Designing a minibinder against a phage tail fibre domain

The starting design is a 66-residue minibinder with four strands joined by loops, and it has no reliably predicted way of sitting on its target, a phage tail fibre protein N-terminal domain-containing protein. The target sequence shown may be just one domain of that protein.

Target: MALKLQFTQQGLAACLDAQSKGLKAEITHMAFGDAAYNPSQNQTQLNNERERIEINDWQDGGQNMRMAGVFDGELEYAIREIGIFLSDGTLLGVYSQSGKTLGYRTPAVKVIQWFTLNLSALPTNSVTVVVGAENLNLVLDAEFIAAAASFLNTGAAIIKNAHWNMQLSERIRTMEGSL

Starting design: DIEFDAEELYFEDEGNDTYFIQLRLTMKNYNPDKYPGMKSIIASVRFDKDGEILEVILMPDIKDLN

Co-folded model of the target and the binder:
Amino acid sequence: MALKLQFTQQGLAACLDAQSKGLKAEITHMAFGDAAYNPSQNQTQLNNERERIEINDWQDGGQNMRMAGVFDGELEYAIREIGIFLSDGTLLGVYSQSGKTLGYRTPAVKVIQWFTLNLSALPTNSVTVVVGAENLNLVLDAEFIAAAASFLNTGAAIIKNAHWNMQLSERIRTMEGSL
Amino acid sequence: DIEFDAEELYFEDEGNDTYFIQLRLTMKNYNPDKYPGMKSIIASVRFDKDGEILEVILMPDIKDLN
């Protein structure tokens, strides 16, 4: 599923200011946080930021721009908000949704987050991406992604059975203690 | 057909008969010539009490990037 960012007023203003000077606002960082909410245009920061990284790769898609960041830190948290930041620290956009978890980070689960930015919501030619010192060339294979999605859709019963097996196992342990 | 082994990484009962699971999907018959550097993928799945999938988020697994 493509994530639709809520752009901030300060981020849009920064893009307009750069454009007026013949420059581009530089997108440099991506962050995860663990708060779930519906973002506001007035937002200037994530509600509970847990991990921030330099963007590792990007692709120009014409009307869209794709960016990737690698989250490989040592914290453990539920991913519930995603922020995109400009080089001056300005929060450009936020994705979150009340009551929804997007993923889970542990030191053992290192995550590559791909993000698609729809450029039509921004001033013309007002933004670019600056990757950090390490460029991983993180190219997503669309056929691999589609195969995984197809497997999950056809395996819904497998997911249900795995969950119920864990619940059943706990119930059996409880029953053995009472017998 | 591409087959996957699924390993549960995280599970959360979100309430309101909604559940969240994070899986590592590893390709059983990995072909590095066809999918270089992409042996596994991280899948975050939201489903209801009947097992119906409500949302899927897929992320590449960094362990397979060489």

All structures and binding effects here are computed, not measured. Each new design is made from, and compared with, the best one so far, which we call the working design.

We begin with Lys49 to Met, in a binder loop. With the complex unsettled, the lysine has no known partner. For binding to the target, the substitution is predicted to be inconsequential. Removing this charge does not settle the binder, and the starting design stays.

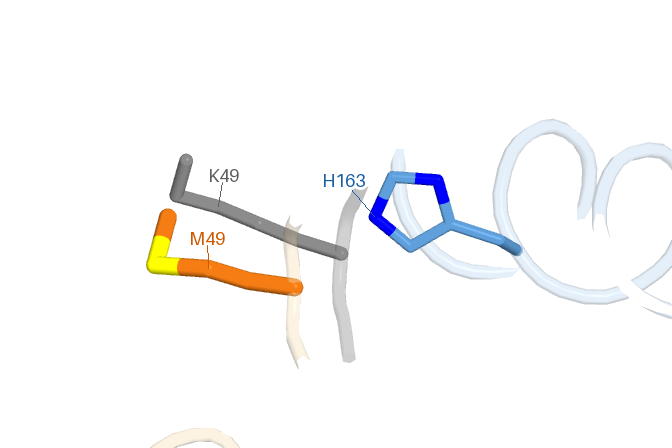
Lys49 to Met near target His163, with the old side chain in gray, the new one in orange and target residues in blue. Only one of the repeated predictions is pictured each time, with dashes for its possible hydrogen bonds; the text counts only contacts that most of the models share.

Next is Arg46 to His, in the binder's third strand, again with no contacts to assign. Against the working design, the variant ties on predicted affinity. Its placement remains uncertain, so the tie says little about the position, and we keep arginine.

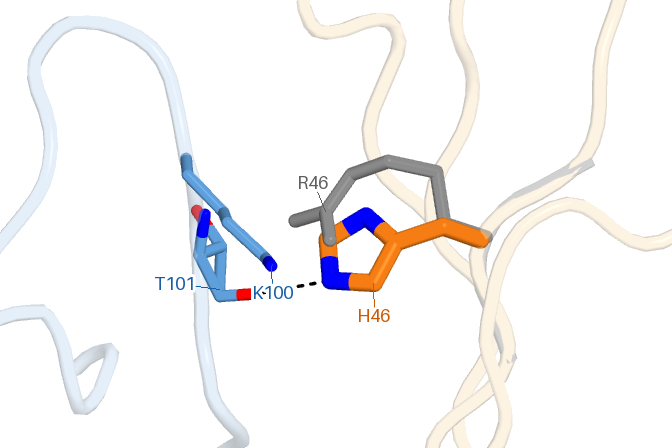
Arg46 to His, with target Lys100 and Thr101.

Tyr10 to Phe removes a hydroxyl from a first-strand binder residue whose partners are also undefined. On the target, this is a probable wash in the model. No dependable complex emerges, and tyrosine stays.

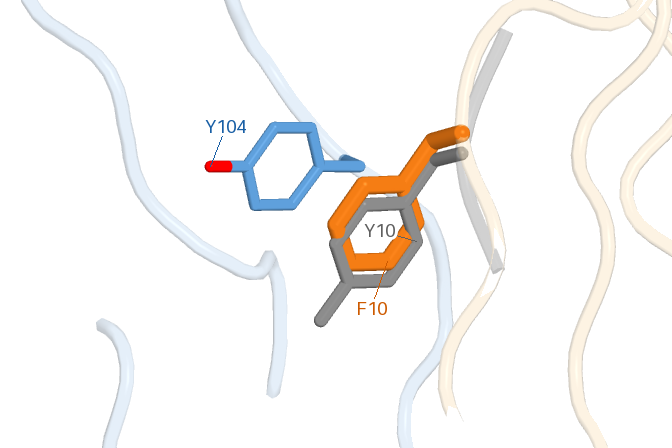
Tyr10 to Phe, with target Tyr104.

Now take Tyr19 to Phe and Phe20 to Ala in the binder's second strand, together with Lys49 to Tyr. None of the old residues has an established contact. The computed binding is weaker than the working design's, and the set is dropped. Without a trustworthy structure, we cannot say which substitution is responsible.

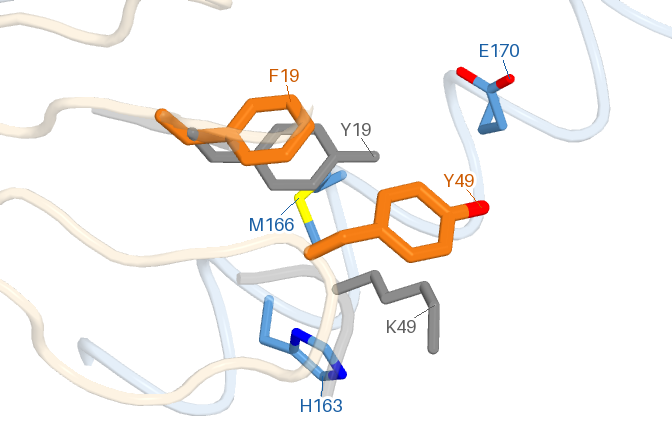
Lys49 to Tyr and Tyr19 to Phe, with target His163, Met166 and Glu170.

Another design changes the second strand through Tyr19 to Lys, Leu23 to Gln and Arg24 to Tyr, all still without identifiable partners. The combination is predicted to make little difference to binding. The binder again finds no definite site, and the starting design remains.

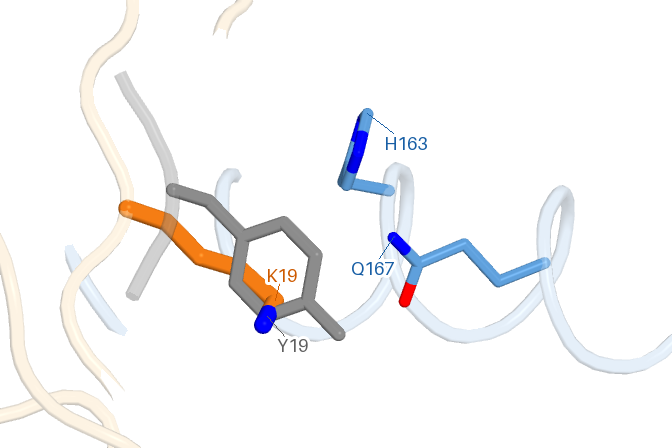
Tyr19 to Lys, with target His163 and Gln167.

Pro60 to Lys falls in the binder's fourth strand, where the proline has no assignable contact. The variant wins on predicted affinity by a large margin and becomes the working design. The binder now has a defined position. Lys60 forms a backbone-to-backbone hydrogen bond with target Ile112 and lies against Ile112, Leu138 and Leu140. Proline lacks an amide hydrogen and fits poorly in a regular strand, so replacing it probably frees this stretch to pair with the target's strand. Lysine's long hydrocarbon stem may also suit those nonpolar neighbours.

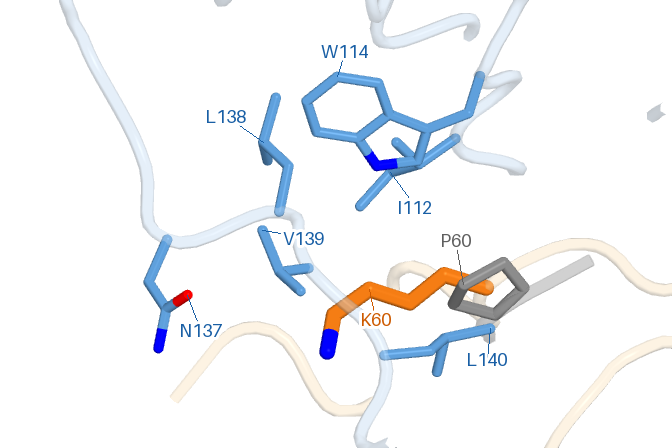
Pro60 to Lys, with target Ile112, Trp114, Asn137, Leu138, Val139 and Leu140.

In the same strand we try Ile57 to Arg. The isoleucine rests against target Met1 and Leu102. The modelled result is a probable wash, so isoleucine is retained. Arginine still touches Met1 and makes hydrogen bonds to Gln113 and the Leu102 backbone. These may merely compensate for the nonpolar contact given up at Leu102.

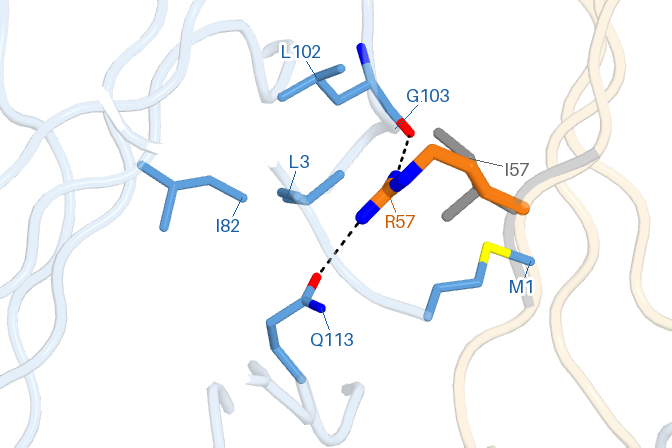
Ile57 to Arg, with target Met1, Leu3, Ile82, Leu102, Gly103 and Gln113.

The next design combines Ile42 to Asn, Arg46 to Glu and Leu58 to Ala. Binder Ile42 covers target Val109 and Val111, and Leu58 meets Ile145. Arg46 lies against Lys100, despite their like charges, and hydrogen-bonds to the Thr101 backbone. Predicted binding is much weaker, and the design is discarded. Asn42 only grazes the valines, Glu46 hardly reaches Lys100, and Ala58 has no lasting partner. Binder Ile41 also loses target Leu140 and Ala148. Lost hydrophobic contact is a plausible cause, though the substitutions cannot be judged separately. A new salt bridge from binder Glu55 to target Lys100 does not rescue the design.

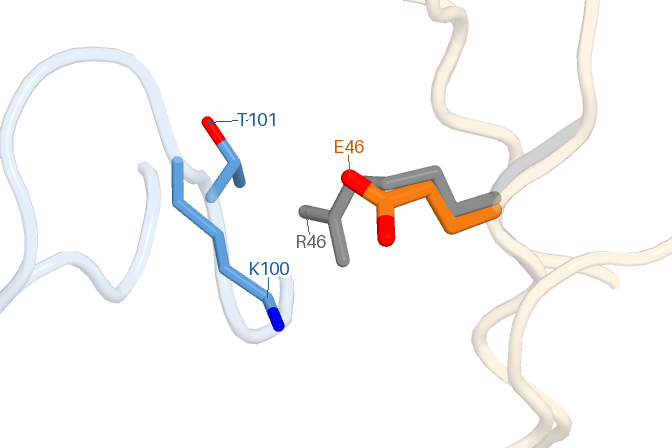
Arg46 to Glu, with target Lys100 and Thr101.

Consider Ser44 to Phe, in the binder's third strand. The serine donates a hydrogen bond to the backbone of target Leu102. For binding, the substitution is predicted to be very harmful, and it is not kept. The binder no longer takes up a reliable position at all. A large, rigid ring probably cannot fit so close to the target's main chain.

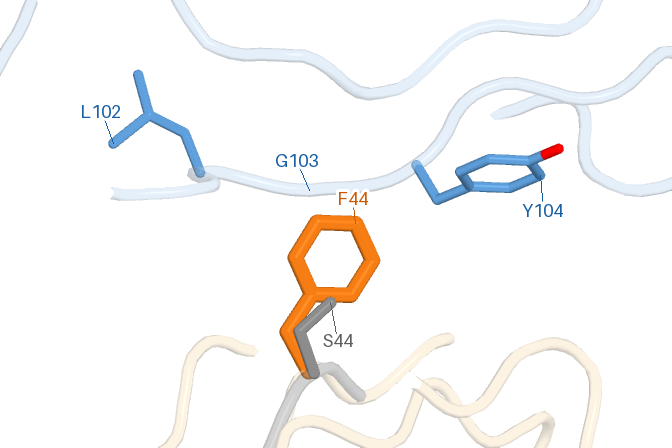
Ser44 to Phe, with target Leu102, Gly103 and Tyr104.

Val56 to Ile lengthens a fourth-strand binder side chain that touches Leu152, in a target helix. The variant ties on computed affinity, and valine stays. Isoleucine keeps that contact, while binder Leu58 picks up target Ala148. The site seems to accept either branched hydrophobic residue.

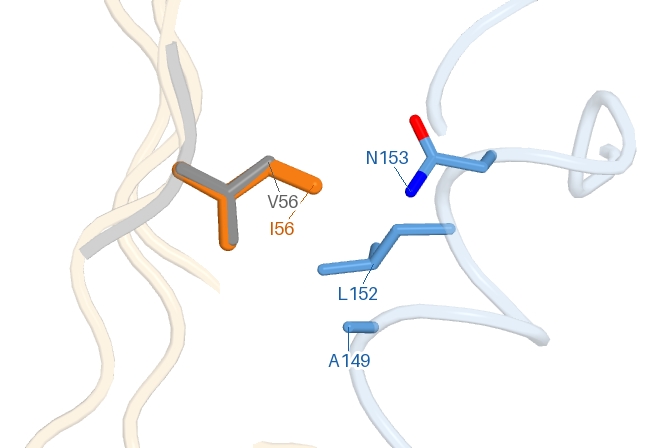
Val56 to Ile, with target Ala149, Leu152 and Asn153.

Glu12 to Gln neutralizes a first-strand binder residue that forms a salt bridge with target Arg80 and a hydrogen bond with Thr101. The prediction is a probable impairment, so we keep glutamate. Glutamine makes only glancing contact with both partners, and binder Glu14 loses its hydrogen bond to the Thr101 backbone. Because the two side chains are nearly the same shape, the comparison suggests that the negative charge is what matters.

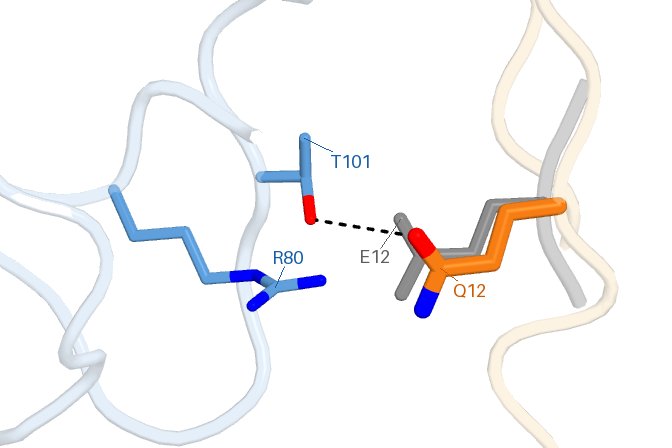
Glu12 to Gln, with target Arg80 and Thr101.

Nearby, Tyr10 to Lys replaces a binder ring that leans on target Tyr104. Binding is modelled as weaker than in the working design, which stays unchanged. Lysine still touches Tyr104, but binder Glu12 loses its bonds to Arg80 and Thr101. The ring may help hold this strand in place, or the new positive charge may draw Glu12 away from the target. The earlier phenylalanine design cannot decide the matter, since it had no settled interface.

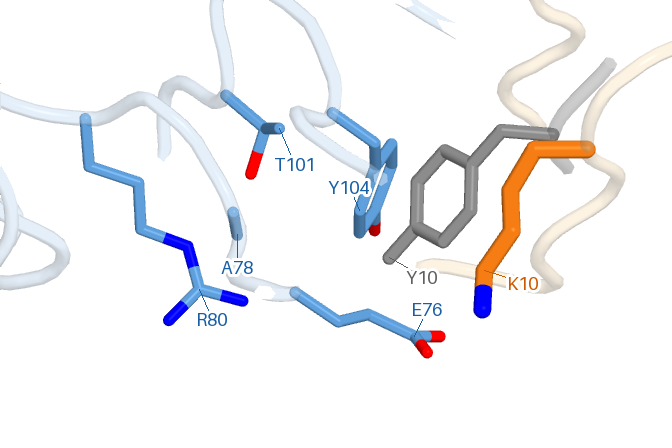
Tyr10 to Lys, with target Glu76, Ala78, Arg80, Thr101 and Tyr104.

Now combine Glu12 to Arg, Arg24 to Lys and Leu25 to Ala. Binder Glu12 engages target Arg80 and Thr101, Arg24 hydrogen-bonds to the Ala108 backbone, and Leu25 nestles against Ala148, Phe151 and Leu152. The combination is predicted to be harmful to binding and is set aside. The binder shifts, with Arg12 pairing with target Glu76 instead, while Lys24 and Ala25 hold no consistent contacts. The charge reversal and the lost hydrophobic bulk could both contribute, but neither is isolated here.

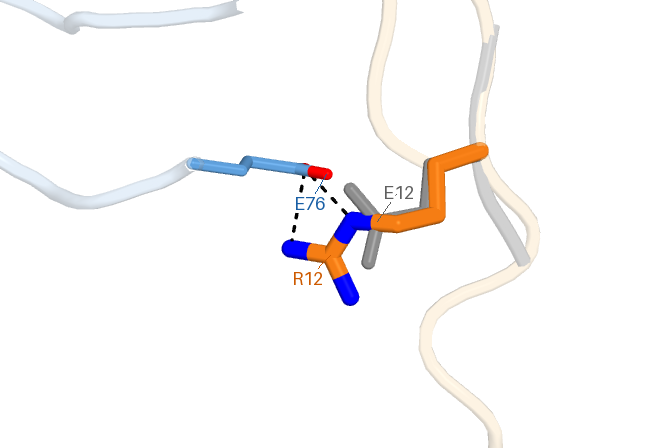
Glu12 to Arg, with target Glu76 and the old binder laid onto the new pose.

Another set is Glu14 to Leu, Met27 to Gln and Ile62 to Leu. Binder Glu14 hydrogen-bonds to the backbone of target Thr101, and Met27 touches Phe144. Ile62, in a loop, contacts Val70 and Lys110 and pairs its backbone with that of Lys110. This variant wins on predicted affinity, and the whole set enters the working design. Leu14 only brushes Gly99 and Thr101, and Gln27 remains against Phe144. Leu62 preserves the isoleucine's interactions and also reaches Val111 and Ile112. A closer fit along that target strand is one possible reason, but no single substitution can take the credit.

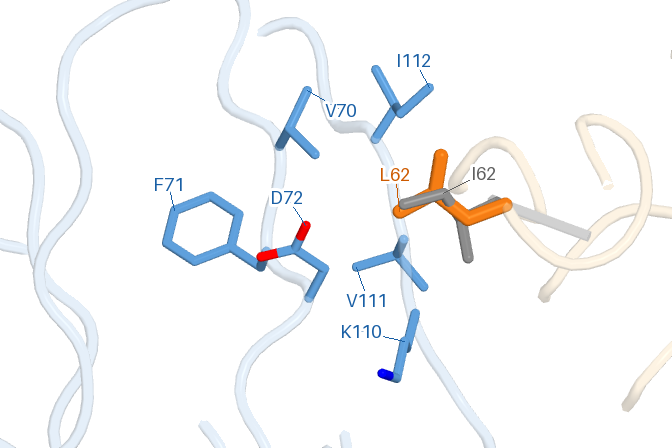
Ile62 to Leu, with target Val70, Phe71, Asp72, Lys110, Val111 and Ile112.

Met59 to Gln alters a fourth-strand binder residue lying against target Val111 and Gln113. The model points to a large impairment, and methionine is retained. Glutamine still touches Val111 and gains a hydrogen bond to Gln113, yet binder Glu12 loses Arg80 and Thr101. An amide is probably costly to bury here, and it may disturb how the binder sits. Notice that gaining a hydrogen bond need not improve a design.

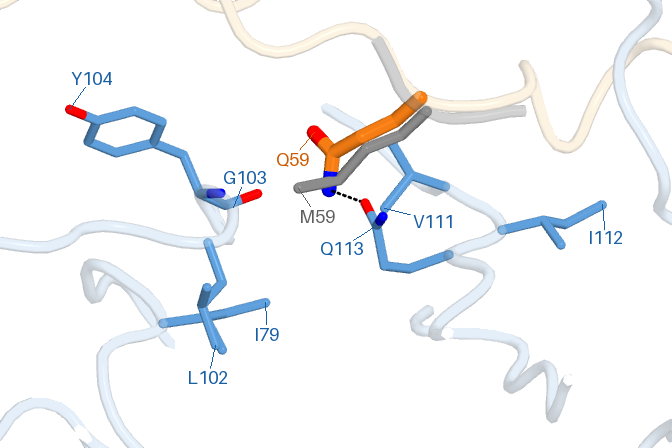
Met59 to Gln, with target Ile79, Leu102, Gly103, Tyr104, Val111, Ile112 and Gln113.

We return to the third strand with Ser44 to Asn, replacing the serine that bonds to the backbone of target Leu102. Predicted binding is stronger, and this becomes the working design. Asparagine fits against Leu102 and Gly103 without the serine's hydrogen bond. Elsewhere, binder Leu23 gains contact with target Ile158, and binder Phe47 with His163. Taken with the phenylalanine result, this suggests room for a little more than serine, but not for a bulky ring.

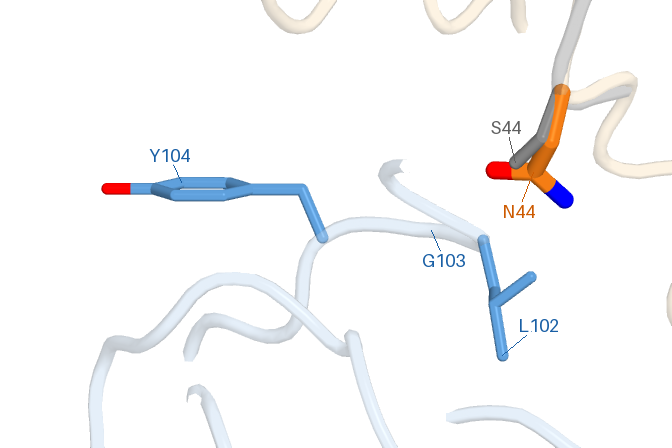
Ser44 to Asn, with target Leu102, Gly103 and Tyr104.

Gln22 to Ile changes a second-strand binder residue that rests on target Tyr104 and hydrogen-bonds to its backbone. For binding, the substitution is predicted to be very harmful, so glutamine stays. Isoleucine keeps the contact but cannot make the bond, and binder Glu12 again parts from Arg80 and Thr101. The amide probably satisfies a target backbone group and helps align this part of the interface.

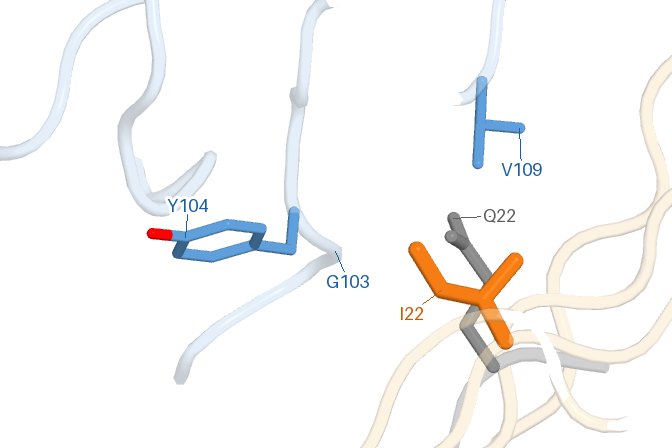
Gln22 to Ile, with target Gly103, Tyr104 and Val109.

The best design overall carries Glu14 to Leu, Met27 to Gln, Ser44 to Asn, Pro60 to Lys and Ile62 to Leu. It is predicted to bind far better than the starting design, with a confidently modelled interface.

Final design: DIEFDAEELYFEDLGNDTYFIQLRLTQKNYNPDKYPGMKSIIANVRFDKDGEILEVILMKDLKDLN

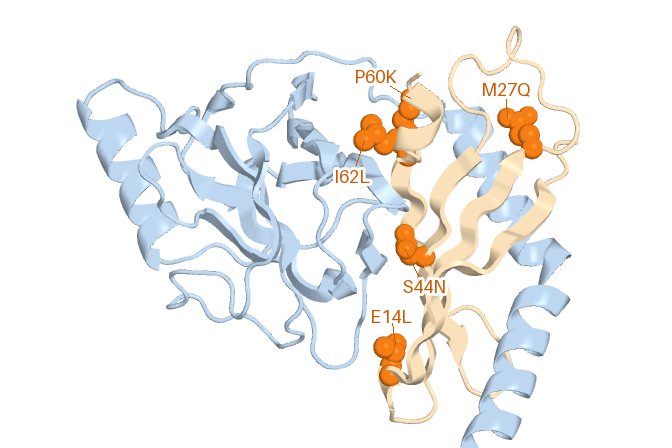
The whole final complex, with the target in pale blue, the binder in pale orange and the side chains that differ from the start as orange spheres.

What does this target want from a binder? The predictions favor, first, backbone pairing with target Lys110 and Ile112 through binder positions 62 and 60. Lysine suits position 60, where in the final model it also hydrogen-bonds to the backbones of target Asn137 and Val139. Methionine at binder position 59 suits target Val111.

They also favor a negative charge at binder position 12 facing target Arg80, and Gln22 and Tyr10 against target Tyr104. A compact side chain such as asparagine fits position 44, beside target Leu102 and Gly103. Binder Phe4, Leu25, Ile41, Val45 and Val56 cover the helical surface around target Phe144, Ala148, Phe151 and Leu152, and Ile42 and Leu58 add further nonpolar contact. These are reasonable to keep hydrophobic, though only position 56 is tested alone.

The predictions argue against proline at binder position 60, a bulky ring at 44, a polar amide at 59, lysine at 10, and giving up either the charge at 12 or the hydrogen bond at 22.